Researcher: The target is an IPT/TIG domain-containing protein from Myxococcales: MSSRGQGRGHRGVRALMLGLALQGCAAEHPLSLSPPRGGQIGGQAVRIEGEGFTSHGPVSVYFGVRAAKAVVIHSPWLITVLTPQTEEPNTVDVRLRFGDGTEQVLEQAFTYDAQPGIVLRPEIGS

The starting antibody Fv, numbered sequentially along each chain, is: VH: QVQLVQSGAEVVKPGASVKVSCKASGYTFTRFRIHWVRQAPGQGLEWIGSIWPSDGDTNYAQKFQGRATLTVDTSISTAYMELSRLRSDDTAVYYCTRELFPGGYDFDVWGKGTTVTVSS VL: DIVMTQTPLSLSVTPGQPASISCKSSQSLLFDDGFSYLSWYLQKPGQSPQSLIYKDSNRASGVPDRFSGSGSGTDFTLKISRVEAEDVGVYYCGQFLTTPYTFGSGTKVEIK

This is the structural model for those sequences.
Amino acid sequence: MSSRGQGRGHRGVRALMLGLALQGCAAEHPLSLSPPRGGQIGGQAVRIEGEGFTSHGPVSVYFGVRAAKAVVIHSPWLITVLTPQTEEPNTVDVRLRFGDGTEQVLEQAFTYDAQPGIVLRPEIGS
Amino acid sequence: QVQLVQSGAEVVKPGASVKVSCKASGYTFTRFRIHWVRQAPGQGLEWIGSIWPSDGDTNYAQKFQGRATLTVDTSISTAYMELSRLRSDDTAVYYCTRELFPGGYDFDVWGKGTTVTVSS
Amino acid sequence: DIVMTQTPLSLSVTPGQPASISCKSSQSLLFDDGFSYLSWYLQKPGQSPQSLIYKDSNRASGVPDRFSGSGSGTDFTLKISRVEAEDVGVYYCGQFLTTPYTFGSGTKVEIK
Repeated sequence: MSSRGQGRGHRGVRALMLGLALQGCAAEHPLSLSPPRGGQIGGQAVRIEGEGFTSHGPVSVYFGVRAAKAVVIHSPWLITVLTPQTEEPNTVDVRLRFGDGTEQVLEQAFTYDAQPGIVLRPEIGS
Repeated sequence: QVQLVQSGAEVVKPGASVKVSCKASGYTFTRFRIHWVRQAPGQGLEWIGSIWPSDGDTNYAQKFQGRATLTVDTSISTAYMELSRLRSDDTAVYYCTRELFPGGYDFDVWGKGTTVTVSS
Repeated sequence: DIVMTQTPLSLSVTPGQPASISCKSSQSLLFDDGFSYLSWYLQKPGQSPQSLIYKDSNRASGVPDRFSGSGSGTDFTLKISRVEAEDVGVYYCGQFLTTPYTFGSGTKVEIK
């Protein structure tokens, strides 16, 4: 009796191949990020799903130019982070950089909303 | 108690293949990556590759690419390393070891090793 | 491949005295997170290797505090503040920044 061979261990085209990243291939765990937005203060938990997360050494995660905090590799397909603080509301690339020099990039994947919790002193009399 | 129990010593001829087993107990086999490391007589440690048991994902040192095959059987919590086209310089003790966490880079549990002797 | 060079190749130590082992890598092991991905292992006579230090200076579970790791980038040191009879064996450094993971040739520590 053959064992079941489907649904396991598929190694689709890896997002780590430059120029082949997320396009035109059926990955088992497409590169994605949730939630796709949060506040400028940072500290928000974000899940990053993909492939090959345990095969390239340690990882750092960047939201734009700023490094995420509390980066944890849970499995070959799951990383969690806490978002970094930013000074501007904008949409940024989220970049995974691995110890072996490979990268995976989620282009324009995270949107920083303005933080309305502090009322900045308005310039009166403009 | 967490253990990795390896198969017994093997004596094989050049050109043959060998398959070493590594049975895990005392923990959830699919949650921890397994690595294979060898040690030739009087020499240091050499990393062969790794396998993630939950989906069979593997990574090999280039030196062993095409000759080493890492597999698992999760139903019996066992990892296997097969090395083909053996040469005399493949004579070594072959260890399996567990990585403490994915990305933890600490091999916390080692098997006792399987001696493979390649002799004509 | 990253080459790991250990010195000395062997060391005879009077019990109770300190010991120091050097490990140098051919490339920086420092990663973006501020850690150097260098580990130390002890292989006692007739045994499998056992973890001592990971990520440069983190002591593995159950390892006595007389063992400490230090260094950064390419130069690393394992120190044993007071060598005991149970510390006899061969010490290996290993790098885990990039595959293939590679190890030093070992330093044999003996008691005189």

Modeller: The structures and binding effects here, however plausible, are computed predictions, not measurements.

Researcher: Light F31 rests against target P58, V59, S60, F98 and G99. I need a binder at least as good as the starting one. Does light F31H clear that bar?

Modeller: No, it is predicted to fall short. No reliable pose emerges, so I can only infer that the smaller, more polar histidine covers this largely nonpolar patch less well.

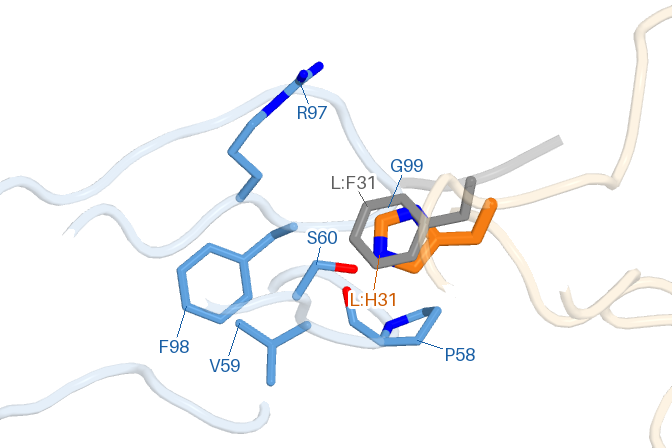
Light F31H with target P58, V59, S60, R97, F98 and G99, showing the old side chain in gray, the new in orange and the target in blue. These views use one predicted model apiece and draw its polar contacts as dashes; only those that persist from model to model count as bonds in the text.

Researcher: Heavy G56 has no stable contact with the target. Is the heavy G56M variant worse at binding than the parent sequence?

Modeller: No, it is modelled as equivalent, so the parent sequence stays. The pose shifts, and methionine only grazes target R11 and G12, probably too lightly to matter.

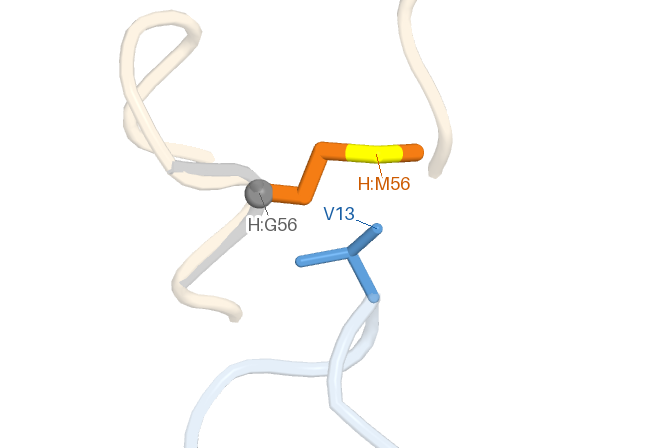
Heavy G56M near target V13, with the old binder laid onto the new pose.

Researcher: Heavy G56P replaces that same noncontacting glycine. If I drop it from the panel, do I miss a better binder?

Modeller: Yes, it is predicted to bind better and becomes the parent sequence. Proline makes no lasting contact itself, but heavy D55 now meets target W77 and heavy P102 meets target I73. Heavy R33 and Y105 lose their packing against target T54 and P58, respectively. Proline restricts the backbone, so it may hold CDR-H2 in a favorable shape.

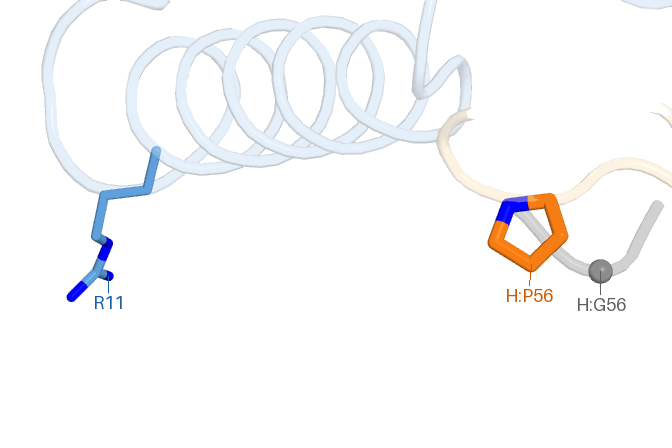
Heavy G56P with target R11.

Researcher: Light D33 just brushes target S60. Does light D33R at least match the parent sequence?

Modeller: No, its predicted binding falls far short, and its placement is uncertain. So slight a contact doesn't explain the loss, though a positive charge may be unwelcome in a loop that faces target R97.

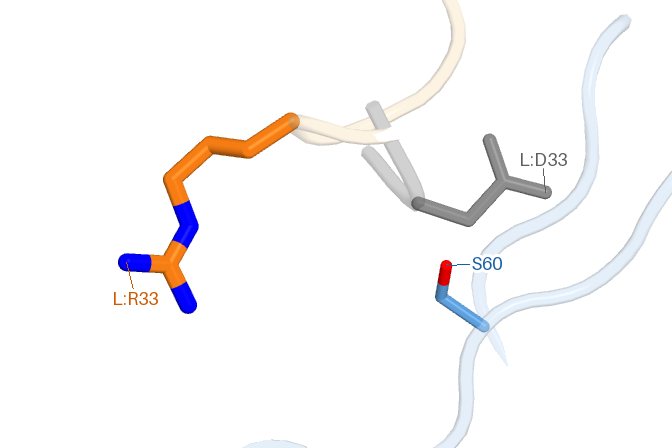
Light D33R beside target S60, with the variant laid onto the earlier pose.

Researcher: Back to light F31, on the target patch around P58 and F98. Does light F31W weaken binding?

Modeller: No, the prediction is about the same, and phenylalanine stays. Tryptophan covers the same residues, reaches target R97 and hydrogen-bonds to target S60. Elsewhere, heavy R33 switches its hydrogen bond from the backbone to the side chain of target T54, and heavy W52 loses target H74. Taken with histidine, this suggests that a large hydrophobic ring is what counts.

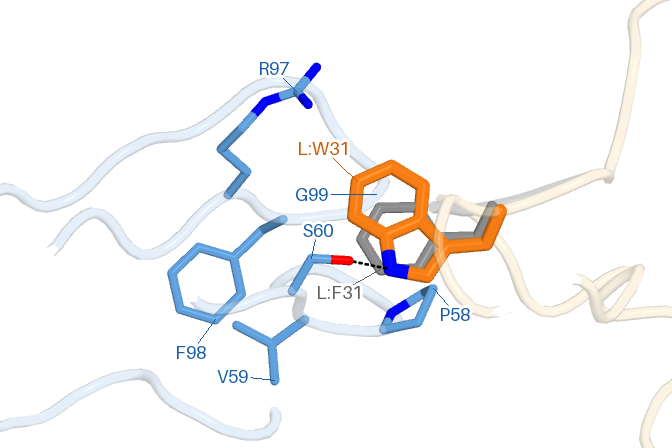
Light F31W with target P58, V59, S60, R97, F98 and G99, the old binder laid onto the new pose.

Researcher: Heavy R33 hydrogen-bonds to the backbone of target T54. I'm tempted to skip heavy R33A. Would I be passing up an improvement?

Modeller: Yes, keep it. Modelled binding improves, making this the parent sequence. Alanine has no persistent target contact and nothing is gained elsewhere, so the contacts don't explain the result.

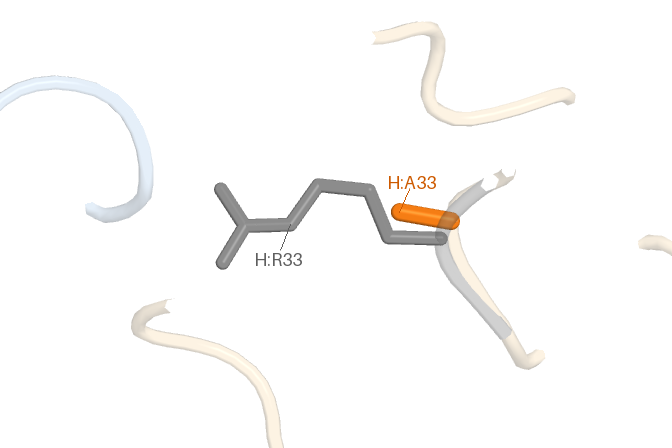
Heavy R33A, with the old binder laid onto the new pose and no target residue near enough to draw.

Researcher: Heavy W52 lies against target S75, P76 and W77. Is heavy W52K at least as good as the parent sequence?

Modeller: No, it is predicted to be far worse. Lysine merely skims target T54. Heavy Y105 regains target P58, but heavy D55, D57 and P102 lose contacts with target H29, W77 and I73, respectively. A flexible, charged chain probably cannot replace the broad indole face against the target's proline and tryptophan rings.

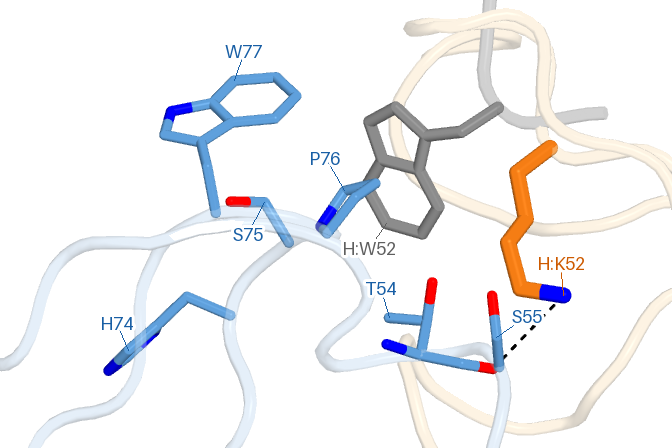
Heavy W52K with target T54, S55, H74, S75, P76 and W77.

Researcher: Heavy D55 hydrogen-bonds to target H29 and leans on target W77. Is heavy D55I a poorer binder than the parent sequence?

Modeller: Yes, computed binding is worse. Isoleucine still touches target W77 but cannot make the hydrogen bond to target H29, which likely accounts for the decline.

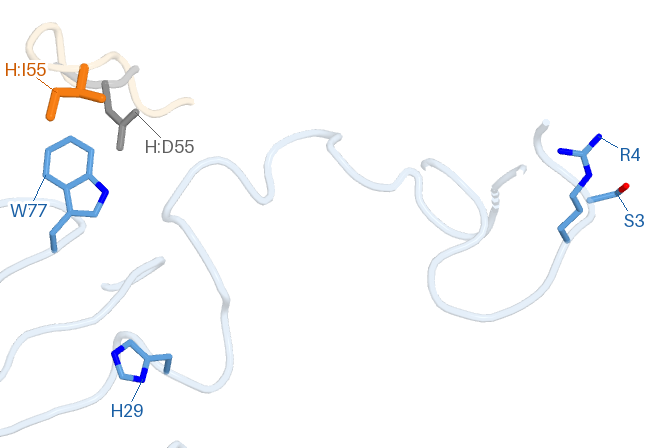
Heavy D55I with target S3, R4, H29 and W77.

Researcher: Heavy N59 sits against target S55 and hydrogen-bonds to its backbone. Would dropping heavy N59R cost me a better binder?

Modeller: No, drop it, as binding is expected to decline. Arginine keeps both contacts and adds a salt bridge to target D100, so the contacts alone give no explanation. Confining and desolvating a long, charged side chain may cost more than the bridge returns.

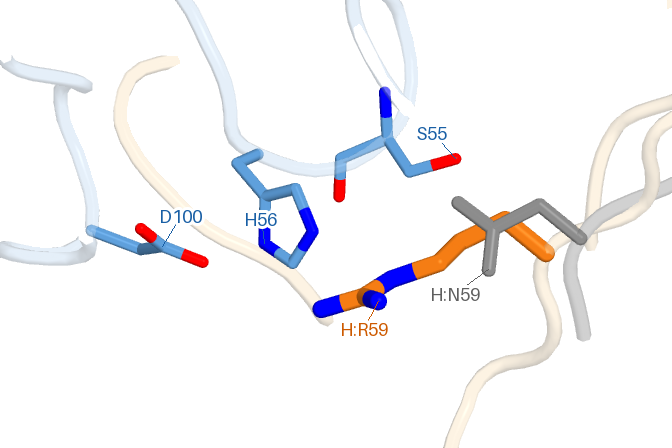
Heavy N59R with target S55, H56 and D100.

Researcher: Heavy P56 has no regular partner on the target. Does the reversal, heavy P56G, hold level with the parent sequence?

Modeller: No, it falls far below in predicted binding. Glycine has no partner either, but heavy W52 and S54 lose target W77, and heavy D55 loses its hydrogen bond to target H29. That supports the idea that proline positions its neighbors.

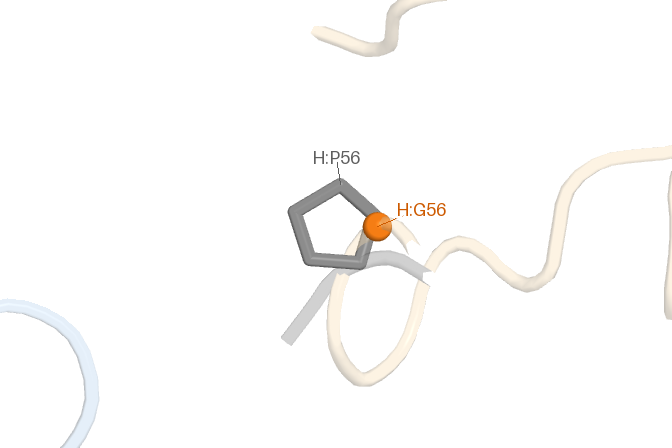
Heavy P56G, with the old binder laid onto the new pose and no target residue close enough to show.

Researcher: Light D32 touches target S60, hydrogen-bonds to target Y62 and forms a salt bridge with target R97. Is light D32E worse?

Modeller: No, it is predicted to be equivalent, so aspartate stays. The pose shifts, while glutamate preserves those interactions and also packs against target Y62. The site seems to accept a carboxylate at either length.

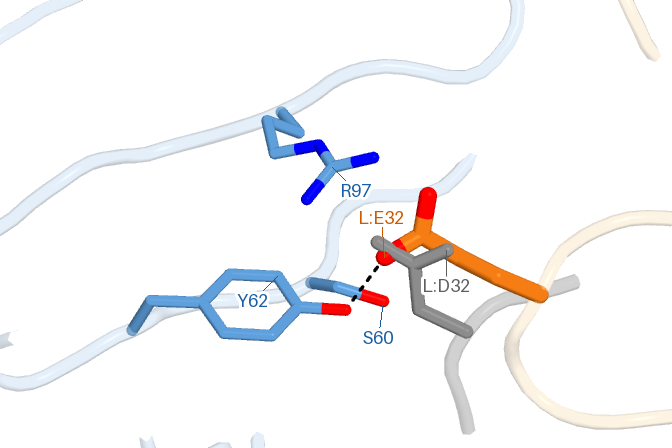
Light D32E with target S60, Y62 and R97.

Researcher: Heavy D55N changes the aspartate that meets target H29 and W77. If I leave it out, am I missing a better binder?

Modeller: No, modelled binding is about the same, and the edit isn't carried forward. Asparagine keeps both the hydrogen bond and the packing, suggesting that hydrogen bonding matters more here than charge.

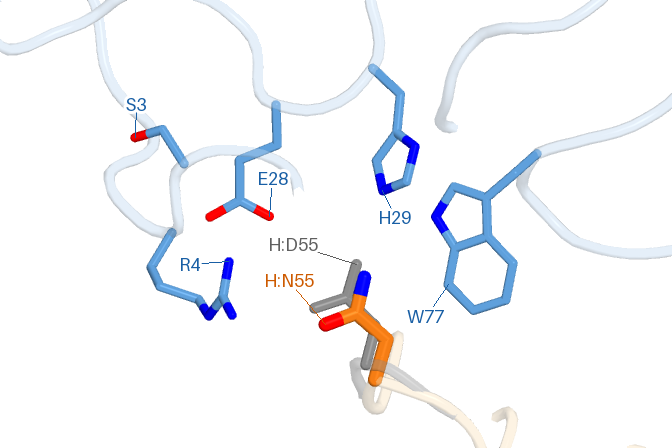
Heavy D55N with target S3, R4, E28, H29 and W77.

Researcher: And heavy D55W, at that same contact with target H29 and W77? Does it meet the bar set by the parent sequence?

Modeller: No, the prediction falls short. Tryptophan lies against target E28, H29 and W77, but without the hydrogen bond. Heavy Y105 picks up target G57 and P58, while heavy D57 loses target W77 and heavy P102 loses target I73. As with isoleucine, packing apparently cannot replace the polar interaction.

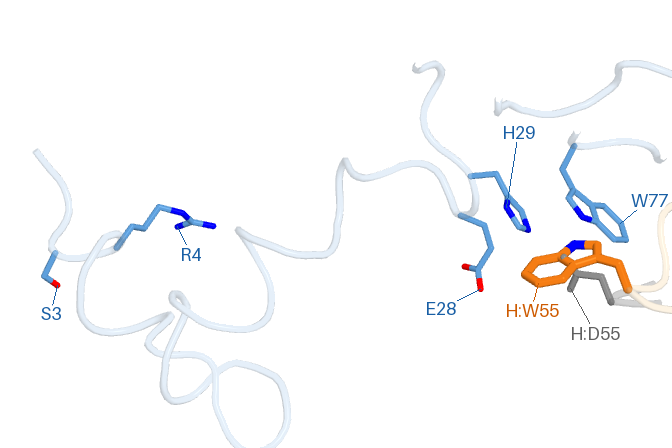
Heavy D55W with target S3, R4, E28, H29 and W77.

Researcher: Light T98, in CDR-L3, presses against target D100. Does light T98G bind less well than the parent sequence?

Modeller: No, it is predicted to bind better, and it becomes the parent sequence. Glycine hardly reaches target D100, and heavy D57 loses its contact with target W77. Lost contacts don't explain a gain, but removing the side chain may ease crowding by the target's carboxylate or let the loop relax.

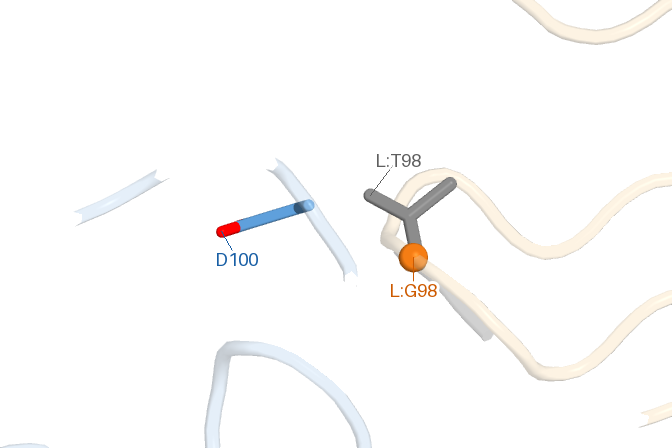
Light T98G with target D100.

Researcher: Heavy A33 makes no sustained target contact. Would discarding heavy A33R mean overlooking a better binder?

Modeller: No, expected binding is about the same, so alanine stays. Arginine hydrogen-bonds to target T54 and S55 and rests against the former, for no net benefit. Alanine's earlier advantage therefore seems to depend on the surrounding sequence, which now includes light G98.

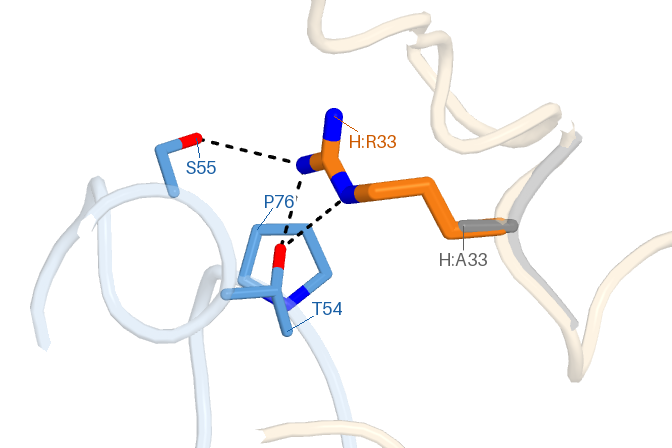
Heavy A33R with target T54, S55 and P76, the old binder laid onto the new pose.

Researcher: Which design comes out best overall?

Modeller: The one carrying heavy R33A + heavy G56P + light T98G. It is predicted to bind far better than the start, with a confidently modelled interface: VH: QVQLVQSGAEVVKPGASVKVSCKASGYTFTRFAIHWVRQAPGQGLEWIGSIWPSDPDTNYAQKFQGRATLTVDTSISTAYMELSRLRSDDTAVYYCTRELFPGGYDFDVWGKGTTVTVSS VL: DIVMTQTPLSLSVTPGQPASISCKSSQSLLFDDGFSYLSWYLQKPGQSPQSLIYKDSNRASGVPDRFSGSGSGTDFTLKISRVEAEDVGVYYCGQFLGTPYTFGSGTKVEIK

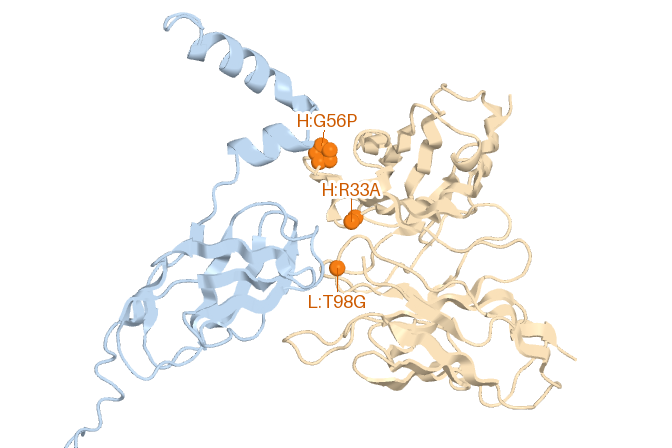
The final complex, with the target in pale blue, the binder in pale orange and the side chains that differ from the start as orange spheres.

Researcher: So what does this target want from a binder?

Modeller: On the heavy chain, the predictions favor a broad aromatic at W52 against target T54, S75, P76 and W77, and proline at heavy 56, probably to shape the loop. Compact hydrogen-bonding residues surround them: aspartate or asparagine at heavy 55 for target H29, and heavy D57 and N59 for target S55. Heavy P102 adds packing against target T54 and I73.

On the light chain, they favor phenylalanine or tryptophan at 31 over the target patch around P58 and F98, flanked by light Y37 and L97. They also favor an acidic side chain at light 32 for target Y62 and R97, and glycine at light 98, whose neighbor, light T99, hydrogen-bonds to the backbone of target S55. Alanine is enough at heavy 33.

The predictions argue against histidine at light 31, arginine at light 33 or heavy 59, lysine at heavy 52, bulky hydrophobic residues at heavy 55 and a return to glycine at heavy 56. Extra contacts alone are a poor guide to better predicted binding here.